Side-chain swaps in a minibinder designed against RraB

The target was the ribonuclease E inhibitor RraB from Novosphingobium umbonatum.

Target sequence: MLLNYLPTFSGSQGVIMTALDENMVMLREWIEDGLDPSQPTVIDFIHSFHNADDADGFAQAAISIGYEAIAYEPVDEEGIWEVVASCIITPTCDAVTAVEEDLEALALDFDGDSEGWHLPEV

Starting binder sequence: QELLELRREIRQFRKYFKERGLYVDPYLPGARPRNPSAPPPPNTPPVDPNSEAYKQLLELRRRVRERRKLRRRQRRLQQ

Structure prediction before any mutation:
């Protein structure tokens, strides 16, 4: 038994799927459902916030860097504010993931969460 | 893996509503936009926010938020 053999391997043991890997699968499934990945496409990125001021702050910050962003008032007793940030991109996995991560980082400045993305007409 | 399955289920619920001619804004049907310049909602009737199917969709979304927070925390711990 070679107890002094300790192989160093990255990426396989107990690994949480990366955002890029997750988005590669999701994008493949959208393509199977008819998305043309060569065409500029509107994509909606979904975010949640705890209060109006944070939702408004995120929406304005997203607008200031070039997104369309619409904040929605809560409809339930949980009081969750939603902001949908949208852009038109050619939907490669790298491009979608880069946008998702940029908006996630921005949302953290307002104590918000990223909930993923989808096409407006599911 | 679990996050991927949750996102797939959310898509299935959105398709379920669309097949029945019901409008689902990304996550909160019936929500009012704060921006008065926001586009008007579609003419399609909204999903009933009290329906069991909509409540299941909301629970799936909550679980997605929780799993994304866990992924973020685990990335920081692995630095």
């Amino acid at each position: 038994m070679l107890l002094n053999y300790l192989p160093t391997f990255s990426g396989s043991q107990g690994v949480i799927m990366t955002a890029l890997d997750e988005n590669m699968v999701m994008l493949r499934e959208w393509i199977e459902d008819g998305l043309d990945p060569s065409q500029p496409t509107v994509i909606d990125f979904i975010h949640s916030f705890h209060n109006a001021d944070d939702a408004d702050g995120f929406a304005q910050a997203a607008i200031s860097i070039g997104y369309e962003a619409i904040a929605y008032e809560p409809v339930d007793e949980e009081g969750i504010w939603e902001v949908v940030a949208s852009c038109i991109i050619t939907p490669t996995c790298d491009a979608v993931t880069a946008v998702e991560e940029d908006l996630e980082a921005l949302a953290l400045d307002f104590d918000g969460d990223s909930e993923g993305w989808h096409l407006p007409e599911v | 893996q679990e996050l991927l399955e949750l996102r797939r289920e959310i898509r299935q619920f959105r398709k379920y509503f669309k097949e029945r001619g019901l409008y689902v804004d990304p996550y909160l049907p019936g929500a009012r936009p704060r921006n008065p310049s926001a586009p008007p909602p579609p003419n399609t009737p909204p999903v009933d926010p009290n329906s069991e199917a909509y409540k299941q969709l909301l629970e799936l979304r909550r679980r997605v938020r929780e799993r994304r927070k866990l992924r973020r925390r685990q990335r920081r711990l692995q630095q």

Each effect reported here reflects how a modelled interface was rated, so structures and outcomes alike were computed, not measured.

The first candidate, carrying binder swaps A38G and R71M, ranked lower than the starting design, which remained the template (the best design so far). R71, in the second helix, had formed a salt bridge with target E22, which neutral methionine could not replace. In the loop, G38 only grazed target I70, where alanine had packed. Either loss may have mattered.

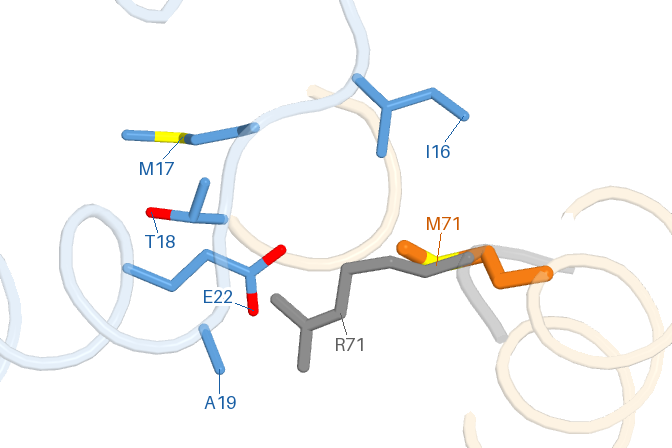
R71M near target I16, A19 and E22, with the old side chain gray, the new one orange and target residues blue. Only one of the repeated predictions is pictured each time, with dashes for its possible hydrogen bonds; some don't hold up in repeat predictions, and the text doesn't count them.

The calculation also disfavored R7L with Y27R. Leucine preserved the first helix's packing on target E22 and M26, but gave up the salt bridge to E22 and hydrogen bonds to target N23 and the W117 backbone. In the loop, R27 lost the tyrosine's contact with target I46 and gained little in return.

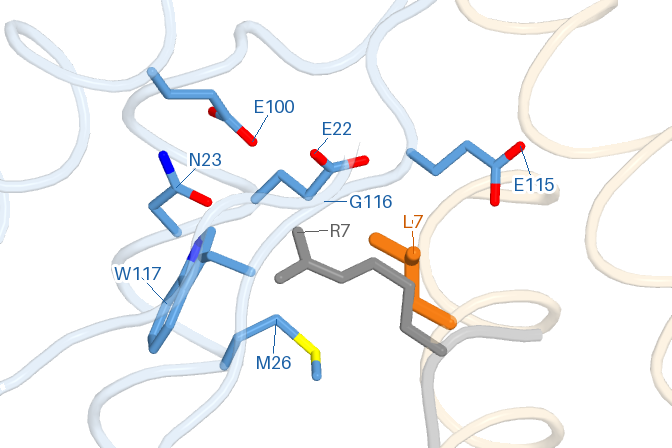
R7L near target E22, N23, M26 and W117.

L4E with R32M ranked far lower, and no reliable binding arrangement was predicted. L4 had rested on target M17, V25 and M26, a nonpolar patch likely to resist a charged group. R32 had hydrogen-bonded to target E73 through its backbone, which methionine could in principle also do.

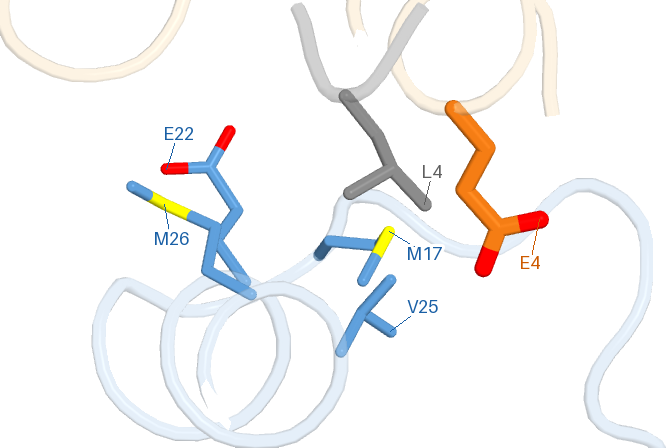
L4E near target M17, V25 and M26.

L4R with R72Q was strongly disfavored, again leaving the pose uncertain. R72, in the second helix, had paired with target E104 and lain against L108. Both charges tried at position 4 had now accompanied the same result, suggesting a need for a hydrophobic side chain there.

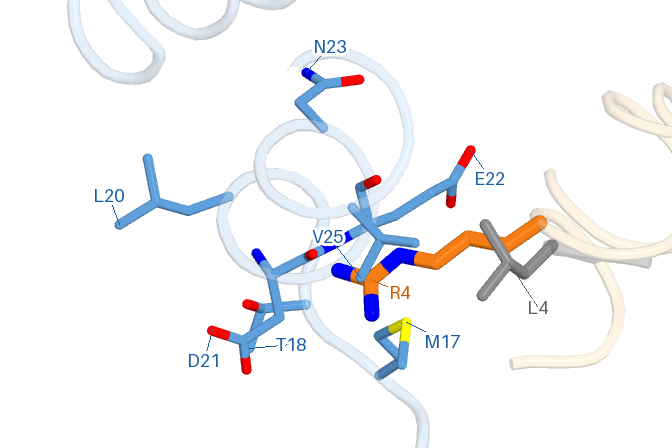
L4R, laid onto the earlier design's pose, near target M17, E22 and V25.

Combining R7M and R61N gave a much lower ranking. M7 retained only the packing on target M26. R61 had reached from the second helix to target E82 and E115, whereas the short, neutral asparagine made no lasting contact. Both helices thus lost salt bridges to an acidic surface.

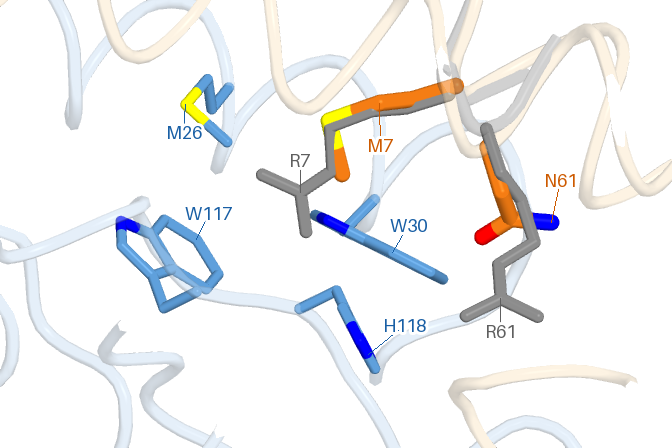
R7M and R61N, with the old binder laid onto the new pose, near target M26, W30, W117 and H118.

A31V with R61W also ranked far lower. Valine packed on target Y72 as alanine had, but tryptophan lost both salt bridges and found no stable partner. The missing positive charge at position 61 was the likelier cause, since neither a small nor a bulky neutral residue had engaged the target.

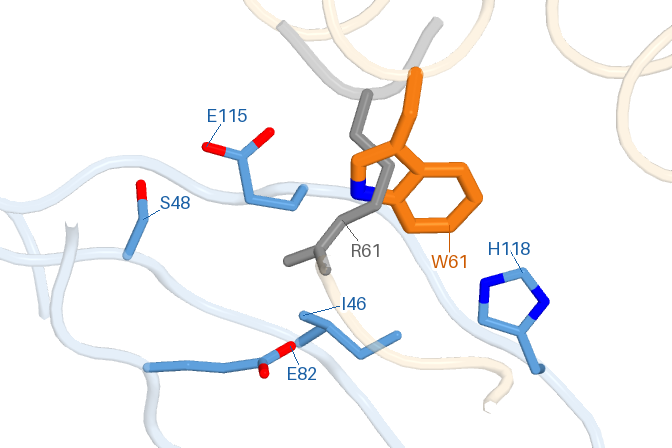
R61W near target I46, E82 and E115.

The calculation strongly disfavored R7E with R11Q. Both residues still packed on the target, E7 on M26 and Q11 on M26 and W30, but the first helix lost its salt bridges to target E22 and D33. An added negative charge probably suited this acidic region poorly.

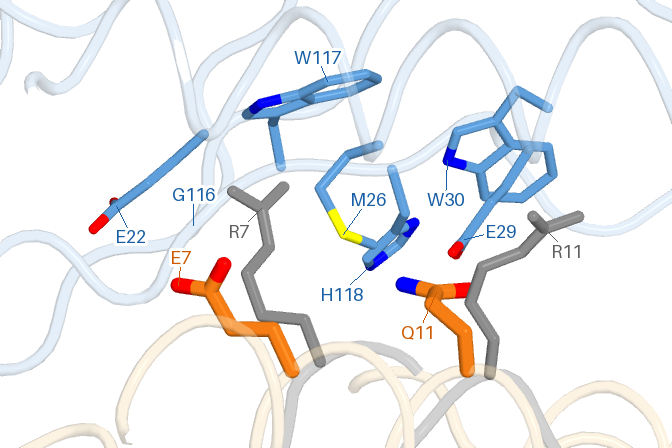
R7E and R11Q near target E22, M26, E29 and W30.

Y27W with R72Q ranked about level with the template and was not retained. The aromatic contact at position 27 moved from target I46 to Y72, while Q72 kept target L108 but lost the salt bridge to E104. That bridge appeared dispensable here, pointing to L4R as the main problem in the earlier pairing with R72Q.

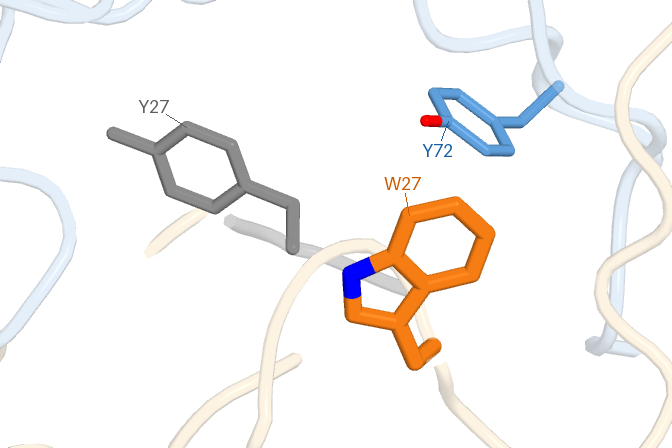
Y27W near target Y72, with the old binder laid onto the new pose.

R11K with K69R ranked higher and became the template. Both swaps conserved positive charge. K11 kept the salt bridge to target D33 and the packing on W30, and added target M26. R69, in the second helix, engaged target D113 as lysine had. Elsewhere, binder Q1 gained a contact with target M17, and binder R14 a hydrogen bond to target H118. No single change clearly explained the gain.

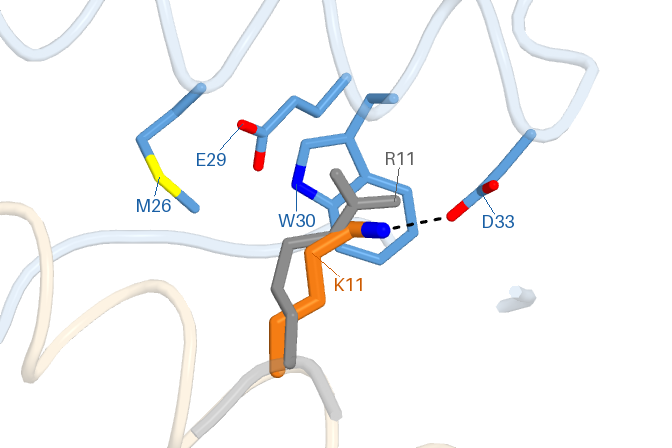
R11K near target M26, W30 and D33.

P26M with R65Y ranked far lower and yielded no dependable pose. P26 had lain against target Y72, and R65 had packed on target D113 and E115, forming a salt bridge with the latter. Greater loop flexibility or the lost charge could have been responsible.

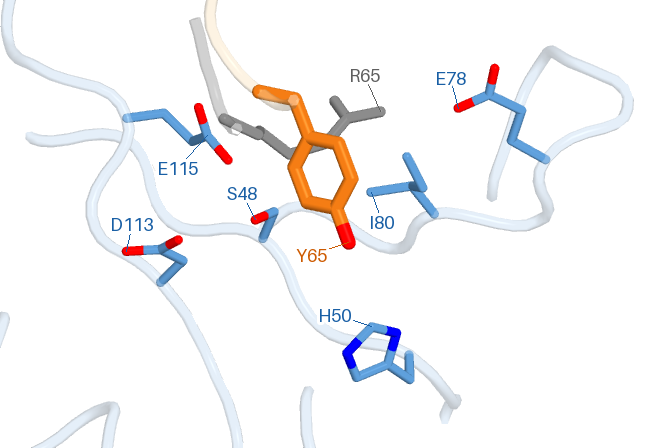
R65Y near target I80, D113 and E115.

R7Y with the reversion K11R left the ranking essentially unchanged, and the template stood. Tyrosine lost the polar contacts with target E22 and N23, but packed on target M26, E115 and G116 and hydrogen-bonded to the E115 backbone. These contacts may have compensated in a way that leucine, methionine and glutamate had not. R11 maintained the pairing with target D33.

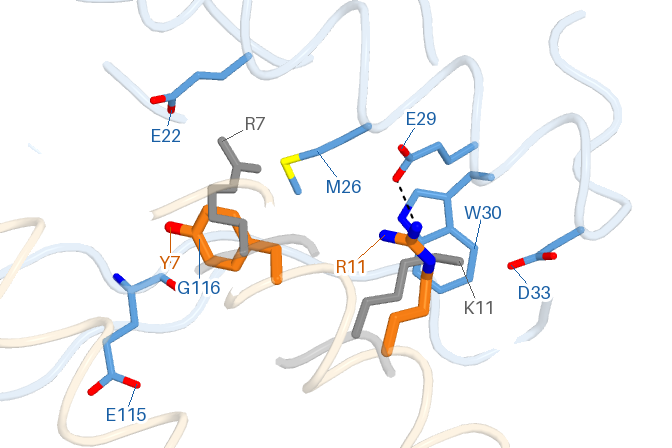
R7Y and K11R near target M26, W30, D33, E115 and G116.

Q1E with L58A was neither favored nor disfavored and was set aside. At the binder's N-terminus, E1 lost a hydrogen bond to target E22 and most of the contact with M17. In the second helix, A58 no longer reached target D76. These contacts appeared to be of little importance.

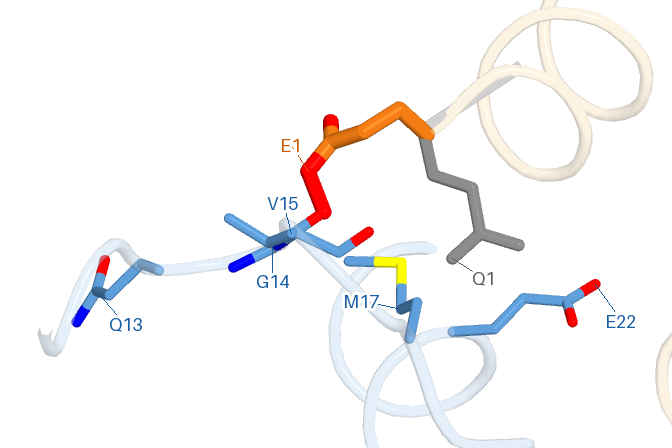
Q1E near target M17 and E22.

A candidate carrying A38G, R71E and Q79E ranked lower. E71 placed a negative charge beside target E22, turning a salt bridge into probable repulsion. G38 lost target I70, and the terminal position 79 made no persistent contact in either form. Because A38G accompanied both swaps of R71, their effects could not be separated.

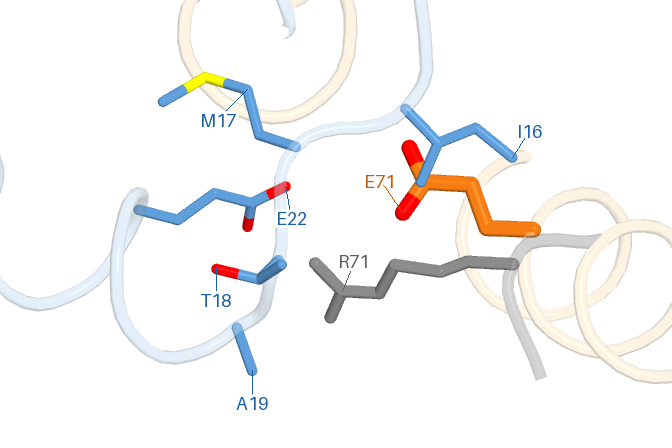
R71E near target A19 and E22.

R14M with R32K was strongly disfavored. M14, in the first helix, still packed on target H118 but no longer hydrogen-bonded to it. In this template R32 had formed a salt bridge with target E73, whereas K32 made only a backbone hydrogen bond. These modest changes did not readily explain so large a drop.

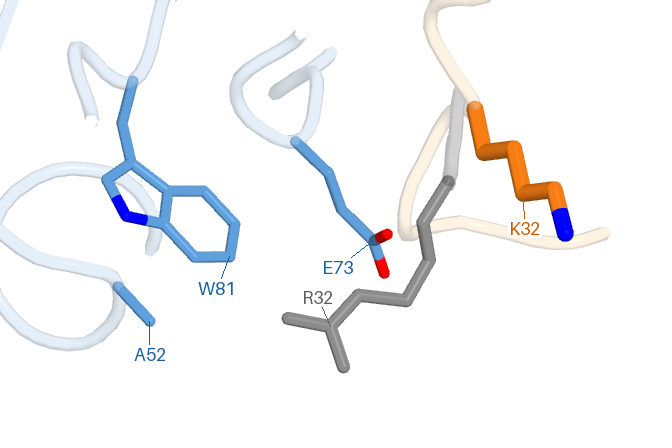
R32K near target A52, E73 and W81.

The adjacent loop swaps Y27G and L28P were favored and carried forward. Y27 had by then only brushed target Y72, so little was lost with its ring. L28 had packed on target V75 alone, while P28 also reached target Y72 and E82. Flexible glycine beside rigid proline may have let the loop fit more closely. Binder R68 also gained a salt bridge to target E104.

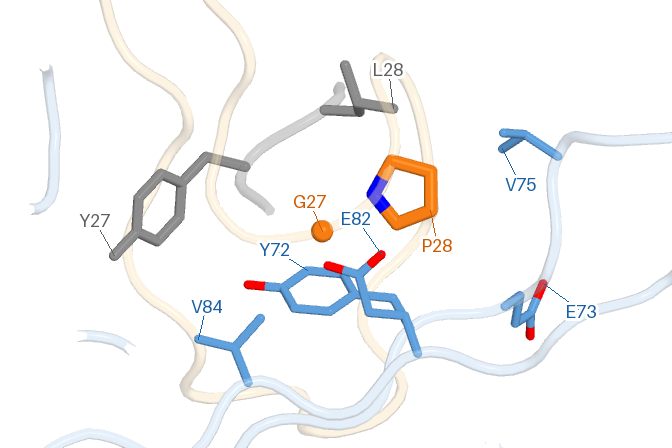
Y27G and L28P near target Y72, V75 and E82, with the old binder laid onto the new pose.

I10V with A38I ranked about the same and was not adopted. Position 10 stayed clear of the target, and the larger I38 lost the contact with target I70. The loop appeared to shift, as P28 lost its packing while R32 gained a salt bridge to target D44, perhaps an even exchange.

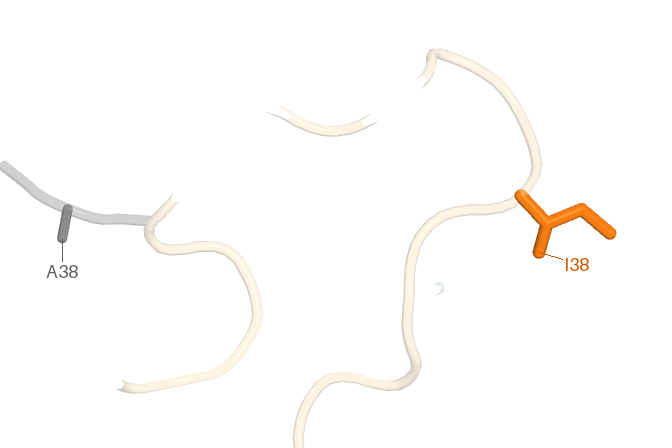
A38I, with the old binder laid onto the new pose and no target residue close enough to be drawn.

R20Q, R32K and T44S together ranked higher and formed the new template. Positions 20 and 44 made no sustained target contact before or after. K32 kept the backbone hydrogen bond to target E73 and added packing on it, while binder D25 replaced R14 in hydrogen-bonding to target H118. The source of the gain was unclear, but the tolerance of K32 here cast suspicion on R14M in the earlier drop.

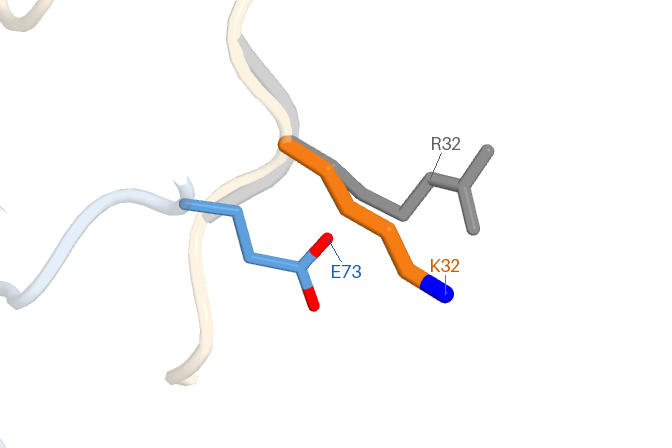
R32K beside target E73.

R34L with R69L ranked lower and was discarded. In the loop, L34 preserved the backbone hydrogen bond to target A71 and the packing on A71 and W81, but lost salt bridges to target D56 and E73. L69 lost the bridge to target D113. Hydrophobic packing alone seemed insufficient to replace these charge pairs.

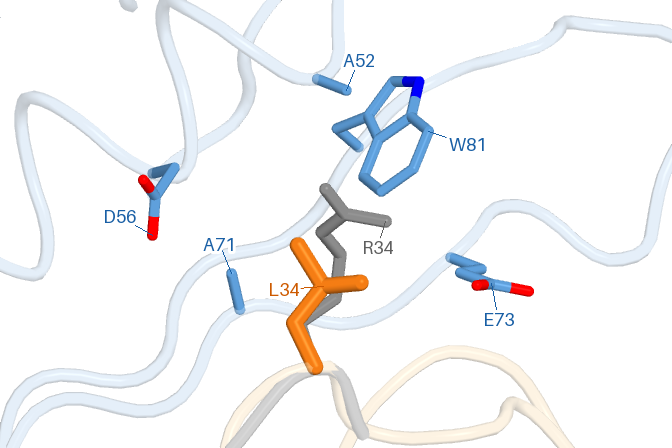
R34L near target D56, A71, E73 and W81.

The best design carried R11K, R20Q, Y27G, L28P, R32K, T44S and K69R. It ranked far higher than the starting binder, and its interface was predicted with confidence.

Final binder sequence: QELLELRREIKQFRKYFKEQGLYVDPGPPGAKPRNPSAPPPPNSPPVDPNSEAYKQLLELRRRVRERRRLRRRQRRLQQ

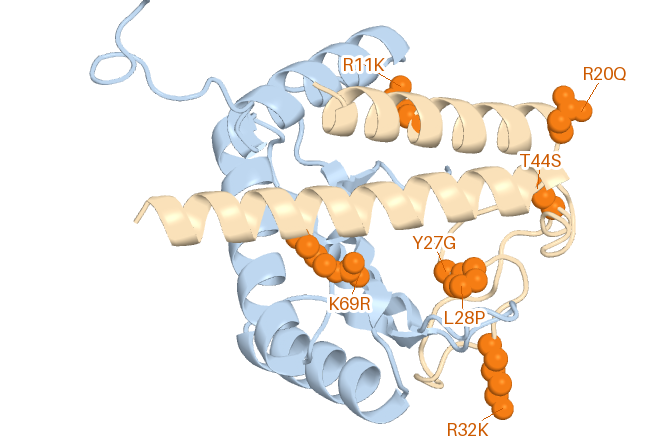
The final complex, with the target pale blue, the binder pale orange and side chains that differ from the start as orange spheres.

Overall, the predictions favored a positively charged binder with a few well-placed hydrophobic contacts, although swaps were always combined and individual roles were inferred. In the first helix, they favored leucine at position 4 against target M17, V25 and M26, a basic residue at 11 for target D33, and arginine at 14 beside target H118. Position 7 suited arginine facing target E22 and N23, with tyrosine tolerated. In the loop, the favored arrangement placed P26, G27 and P28 by target Y72 and V75, with R34 bridging target D56 and E73. In the second helix, arginines carried the modelled interface: R61 and R65 met target E115, R61 also reached E82, the untested R68 met E100 and E104, R69 met D113, and R71 met E22. Positions 1, 58 and 72 appeared more permissive. The calculation disfavored candidates with a charge at position 4, an acidic residue at 7 or 71, or a neutral replacement at 14, 34, 61, 65, 69 or 71.